A surface crowded with lysines and glutamates, and broken by glycines that leave backbone exposed, asks a binder to pair charges of both signs while finding little nonpolar area to grip. This site lay on the loops and strands of small ribosomal subunit protein eS6 from an unclassified Candidatus Micrarchaeota, and the binder was an antibody Fv. All structures and outcomes described here were computed, and none was measured.

Target sequence: MHRVKGDSMKIVFSDSKTGNSFQKEIEKAKESQLYGKTIGEKFDGGIIGLDGYTLEITGGSNREGTPMRKDVKGSRKTKAILGGGAGVRGLHRGQKIKKTVAGNTVGENTMQLNAKIAEAGAKPLADLGFTPKPKEAKPATEEKKK

Starting Fv, numbered sequentially along each chain: VH: QVQLQESGPGLVKPSETLSLTCTVSGFSLTSYRLHWVRQAPGKGLEWLGVIDSDRDPTYNTPFTSRLTISVDTSKNQFSLKLSSVTAADTAVYYCARQGYSYPDHWGQGTLVTVSS VL: EIVLTQSPDFQSVTPKEKVTITCRASQSIGANLHWYQQKPDQSPKLLIKEATESVSGIPSRFSGSGSGTDFTLTINSLEAEDAATYYCQQKLGDLMTFGQGTKLEIK

Predicted structure:
């Protein structure tokens, strides 16, 4: 058994109005509130402190980094016959291959959940503790040591 | 404001195909998952299936061979076809919009009777 | 394939009494359990979402509790208009199921 860092699911959400992205770890006890939801479904932002906000699941990944795919049903890694898309390249016309992917359903092995704001609440994100990280120049452009 | 309304024939002969249409208003079909649920007289609610903007429906297991759910976004409609019906398919049929993980708006229901 | 089992199937009740209805899931569903009221010849109406959360427009006498596999709907002071059939419902992935229903009648 490998030591799993944190064990907590992280939600990465975006605000399309500003182009900013934010992230927040969910308390372990609350992760089950998201189990069973699929890509494209909405959920209450209150789970991460976004009271009044509605978020929409856009994707995610499991603990091994395998991406979730909207078109594959289920919560576990599965082999799916795919004609293209994420992780699939080099196919000839009409060719399909089996690939191991994570399904579209949030489950216990989901480590990261990607979401977008579908409906904003009354309070701005900054008042709820989410402020954009400044886009800083890399230290290499500012100073280099030989 | 959000409204769903079922329509279709109220009487269907055994072995034929039951066809229903749900017409929606007040929301975009591409933004919500849509369900069909039925209720035989005096019985409980039975989930039939769901369709979303990808138009890849999922059906309740007993119905996978007989049920087709489809959507026509240009008409604000989604449809149910149930083939090879018997008297056991007599029920009130509801269409419903999915909020989070639950139907938050329902149509009024339409009774379909399967009888010779 | 989650089975929801409600209890009781039927209950004859007196106004102003406290009424409880239970729903048991065949496996853990967290808080993803919702309650509906259905009056004769009407569509189901959402009462409680996410096991315990209130729904706008629903009288405060309705409350929900539980998580995991065991859930309860409580009507704290029954009114005559609450005579109806009550259903629990869950969804896991694309698959949705309902409990068999609990019918409340006024004595």

The first variant combined heavy-chain D54E and Y100N with light-chain G30N. D54 had formed a salt bridge with target K70, and G30 had grazed target S32. Y100 had lain against target K42, F43 and D44 and hydrogen-bonded to T54. These swaps yielded a looser predicted binder, and the parent sequence was kept. No reliable pose emerged, though shrinking the tyrosine plausibly cost packing surface.

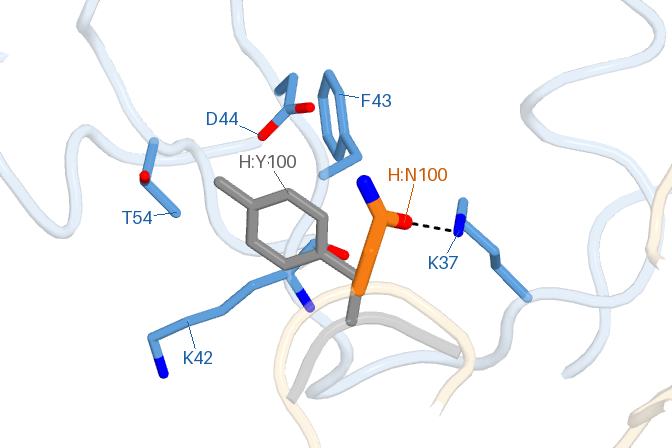
Heavy-chain Y100N near target K42, F43, D44 and T54, with the old side chain gray, the new one orange and target residues blue. Only one of the repeated predictions is pictured each time, with dashes for its possible hydrogen bonds; the discussion ignores those that don't recur across predictions.

Heavy-chain P57R, Y100F and S101D altered the same tyrosine, a proline whose backbone bonded to target K73, and a serine that bonded to target K37. On this prediction, they would make binding much weaker. The complex was too uncertain to assign blame, although two hydrogen-bonding hydroxyls had been removed together.

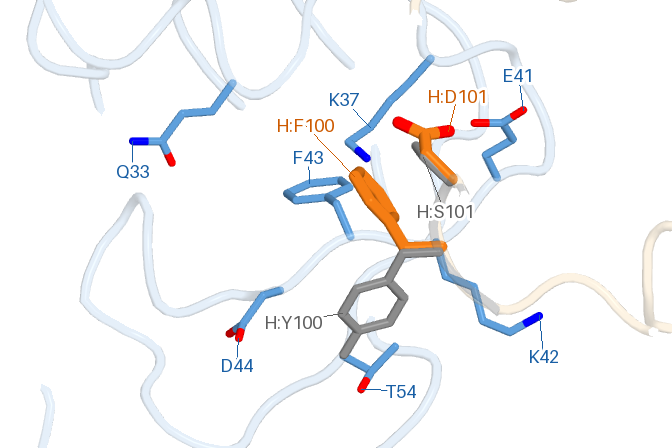
Heavy-chain Y100F and S101D, overlaid on the parent pose near target K37, K42, F43 and T54.

Heavy-chain S31D came with light-chain G30N and D94R. The S31 backbone had bonded to target K42, while G30 had brushed target S32 and D94 had brushed target T38 and K73. Against the parent sequence, predicted binding was far weaker. New contacts could not be placed, but an arginine near K73 may have been repelled.

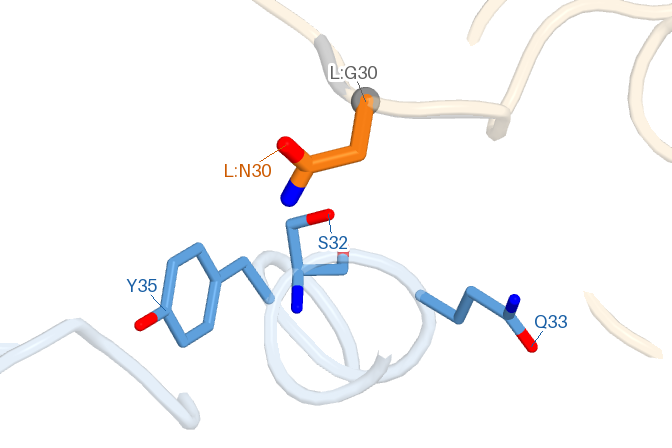
Light-chain G30N, overlaid on the parent pose near target S32, Q33 and Y35.

Light-chain K91H replaced a lysine that paired with target E41 and bonded to the backbone of target G36. This swap alone yielded a far looser predicted binder, with no dependable pose. Histidine is shorter and mostly neutral, so it probably could not sustain those interactions.

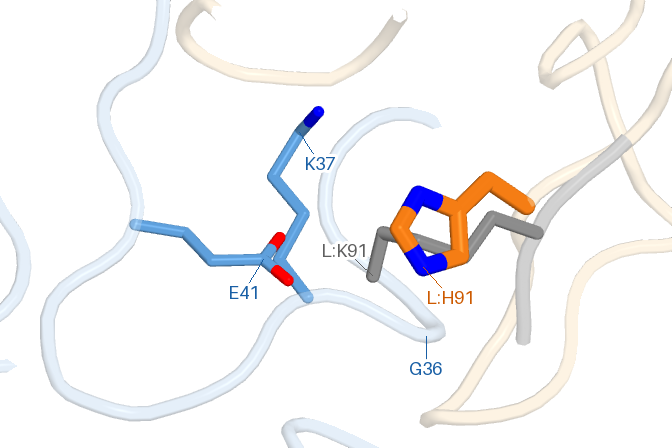
Light-chain K91H, overlaid on the parent pose near target G36, K37 and E41.

Heavy-chain S101F exchanged the serine bonded to target K37 for an aromatic residue. As modelled, it would make binding weaker. The geometry was unresolved, but a phenyl ring cannot replace that hydrogen bond and may have crowded the site.

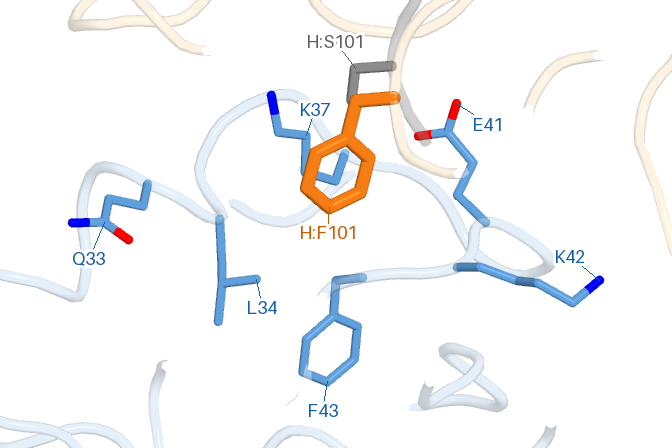
Heavy-chain S101F near target Q33, L34, K37 and F43.

Heavy-chain Y32D accompanied light-chain K91Y and G93S. Y32 had only skimmed target K42, K91 had engaged target G36 and E41, and G93 had made a backbone-to-backbone bond with G36. Relative to the parent sequence, computed binding was much weaker. No trustworthy structure resulted, and loss of the K91 charge was one likely contributor.

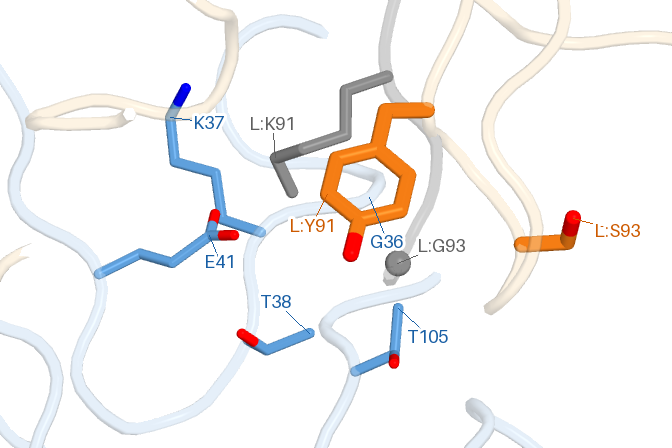
Light-chain K91Y and G93S near target G36, K37, T38 and E41.

Heavy-chain P57Q and Y100K, with light-chain K91M, changed the residues that met target K73, the K42–D44 stretch and E41, respectively. The swaps gave a far looser predicted binder whose placement was uncertain. Methionine approaches lysine in length but has no charge, which fitted a need for a cation at light-chain 91 without isolating it.

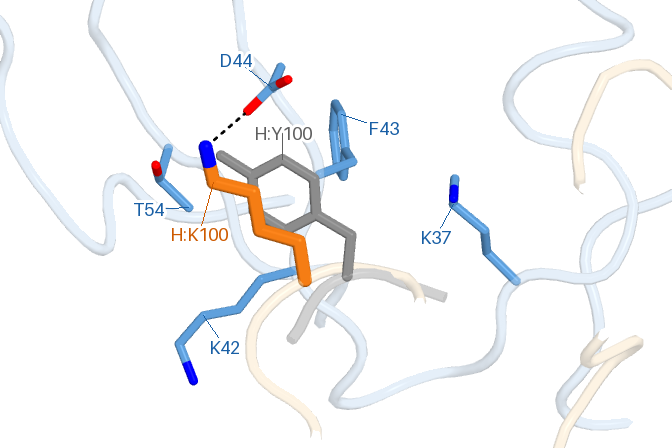
Heavy-chain Y100K near target K37, K42, F43 and D44.

Heavy-chain Y100K was next combined with heavy-chain S31G and R33G. S31 and Y100 had both contacted target K42, and R33 had rested on target E41 in a salt bridge. On this prediction, binding would be much weaker. The pose was unreliable, but two glycines could have loosened the loop, and the new lysine may have been repelled by K42.

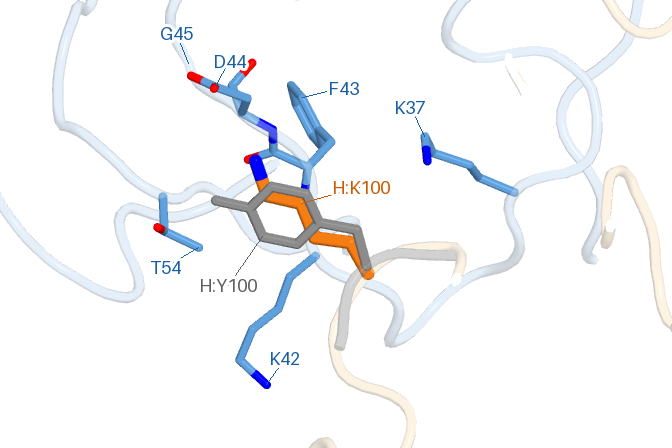
Heavy-chain Y100K, overlaid on the parent pose near target K42, F43, D44 and G45.

Heavy-chain S53K replaced a serine with no consistent target contact. Compared with the parent sequence, predicted binding was stronger, and the swap was carried forward. The lysine had no persistent partner either, so the contacts did not explain the gain.

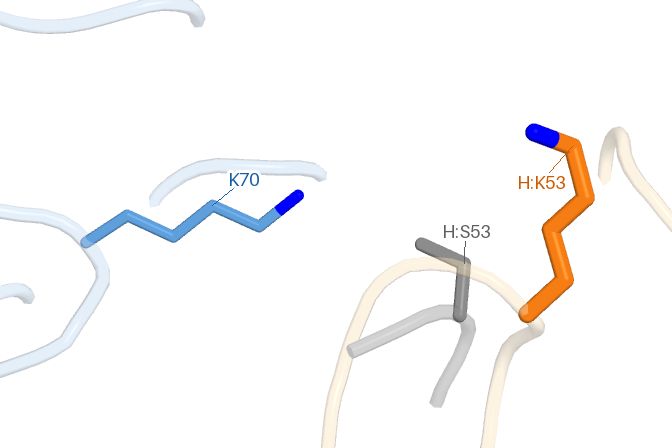
Heavy-chain S53K with target K70.

Light-chain D94S changed an aspartate that, in the new parent sequence, formed a salt bridge with target K73. It yielded a much looser predicted binder and was set aside. No firm pose was obtained, but loss of the negative charge would fit both this result and the earlier variant containing D94R.

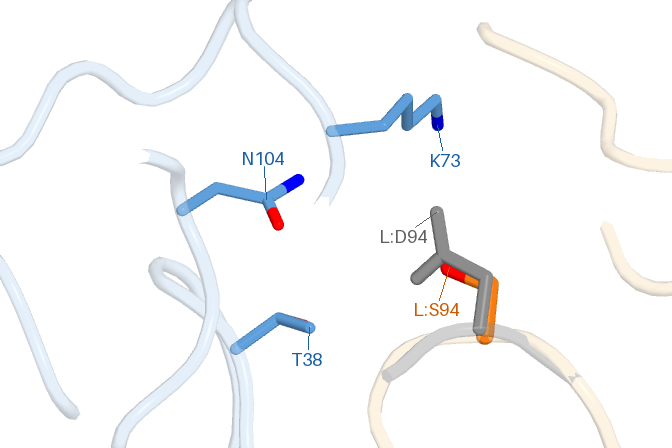
Light-chain D94S, overlaid on the parent pose near target T38, K73 and N104.

Heavy-chain R33Y replaced the arginine paired with target E41. By this prediction it would make binding far stronger, and it entered the parent sequence. The tyrosine lay over target G40 and hydrogen-bonded to T38 and the I39 backbone. Heavy-chain D52 gained a salt bridge with target K70, and heavy-chain D54 and R55 settled against target K70 and D71, respectively, while light-chain D94 lost its bridge to target K73. A flat ring with a hydroxyl probably suited the backbone left open by the glycine.

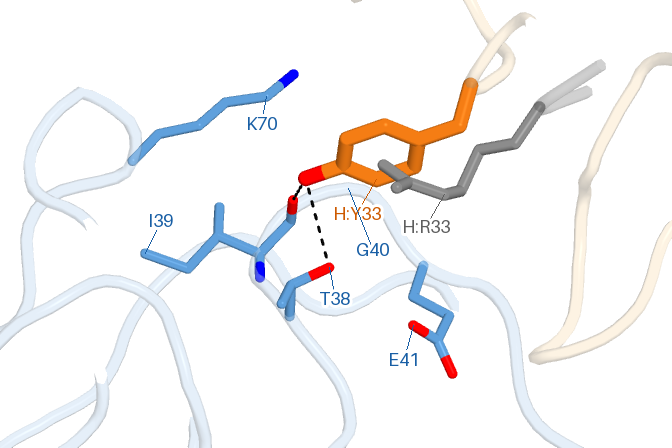
Heavy-chain R33Y near target T38, I39, G40 and E41.

Heavy-chain Y100L replaced a tyrosine that now covered target K42, F43, D44 and T54, hydrogen-bonding to the last two. Against the parent sequence, modelled binding was far weaker, and the variant was not kept. Leucine reached only K42 and F43. Heavy-chain R55 parted from target D71, heavy-chain G99 lost a backbone bond to target K42, and light-chain E50 lost its salt bridge to target K37. The smaller footprint and missing hydroxyl apparently went uncompensated in this background.

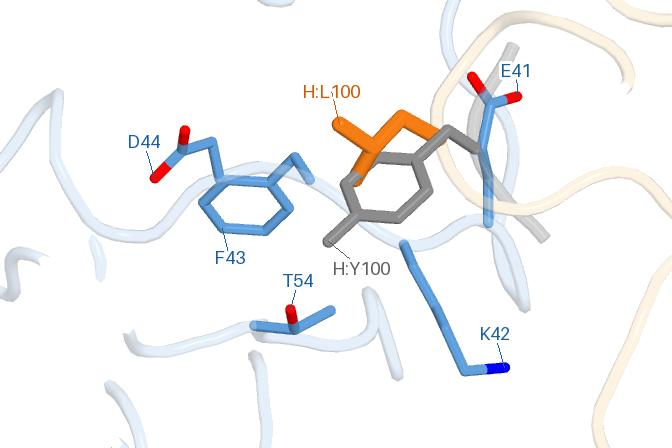
Heavy-chain Y100L near target K42, F43, D44 and T54.

Heavy-chain Y100L was then combined with heavy-chain G99E and light-chain G30Y. Beside the tyrosine, G99 had bonded to the backbone of target K42, whereas G30 had no stable contact. Together the swaps yielded a tighter predicted binder, and all three were carried forward. Y30 lay against target Y35 and hydrogen-bonded to target E108, while E99 only grazed K42 and L100 again met K42 and F43.

Elsewhere, heavy-chain K53 gained a salt bridge with target E56, and light-chain N32 bonded to target K37. Heavy-chain Y33 gained packing against target E41 but lost its bond to T38, and heavy-chain Y32 and D54 lost packing against target K42 and K70. The added tyrosine may have outweighed the cost of the leucine, but no variant separated its effect from that of G99E.

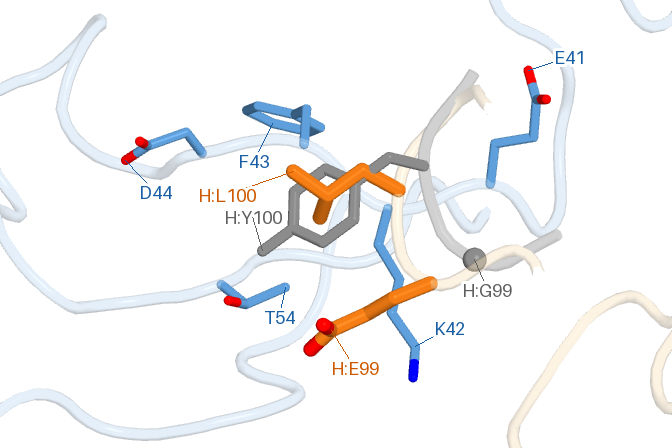
Heavy-chain Y100L and G99E near target E41, K42, F43 and D44.

Light-chain E50H replaced the glutamate paired with target K37. On this prediction, it would make binding weaker, and the parent sequence stood. Histidine scarcely reached K37, and light-chain N32 also lost its bond to that lysine, suggesting that the carboxylate had helped hold it in position.

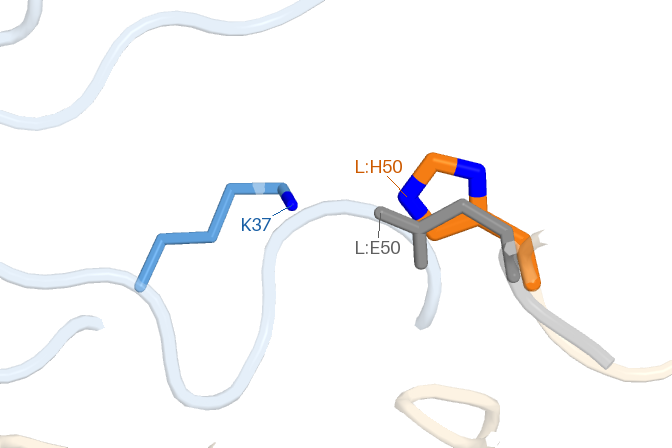
Light-chain E50H with target K37.

The best design overall carried heavy-chain R33Y, S53K, G99E and Y100L with light-chain G30Y. It was predicted to bind far more strongly than the start, through a confidently modelled interface in which light-chain D94 again paired with target K73.

Final Fv: VH: QVQLQESGPGLVKPSETLSLTCTVSGFSLTSYYLHWVRQAPGKGLEWLGVIDKDRDPTYNTPFTSRLTISVDTSKNQFSLKLSSVTAADTAVYYCARQELSYPDHWGQGTLVTVSS VL: EIVLTQSPDFQSVTPKEKVTITCRASQSIYANLHWYQQKPDQSPKLLIKEATESVSGIPSRFSGSGSGTDFTLTINSLEAEDAATYYCQQKLGDLMTFGQGTKLEIK

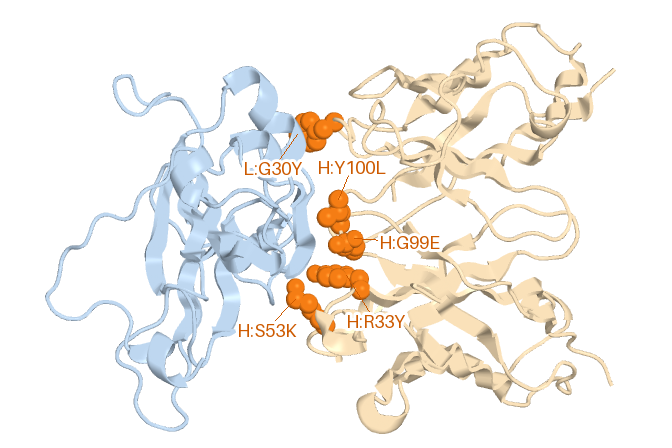
The final complex, with the target pale blue, the binder pale orange and side chains that differ from the start as orange spheres.

The predictions favored opposite charges facing the target's charged residues: light-chain K91 at target E41, light-chain E50 at target K37 and light-chain D94 at target K73. Heavy-chain D52 and D54 at target K70, and heavy-chain K53 at target E56, extended that pattern. Over target G40, they strongly preferred tyrosine to arginine at heavy-chain 33, even at the cost of a salt bridge. A tyrosine at light-chain 30, against target Y35, was supported only in combination. Heavy-chain 100 called for a side chain that packed against target K42 and F43, with leucine succeeding only alongside heavy-chain G99E and light-chain G30Y. The predictions disfavored that leucine on its own, phenylalanine in place of the small polar serine at heavy-chain 101, and removal of any of the three light-chain charges.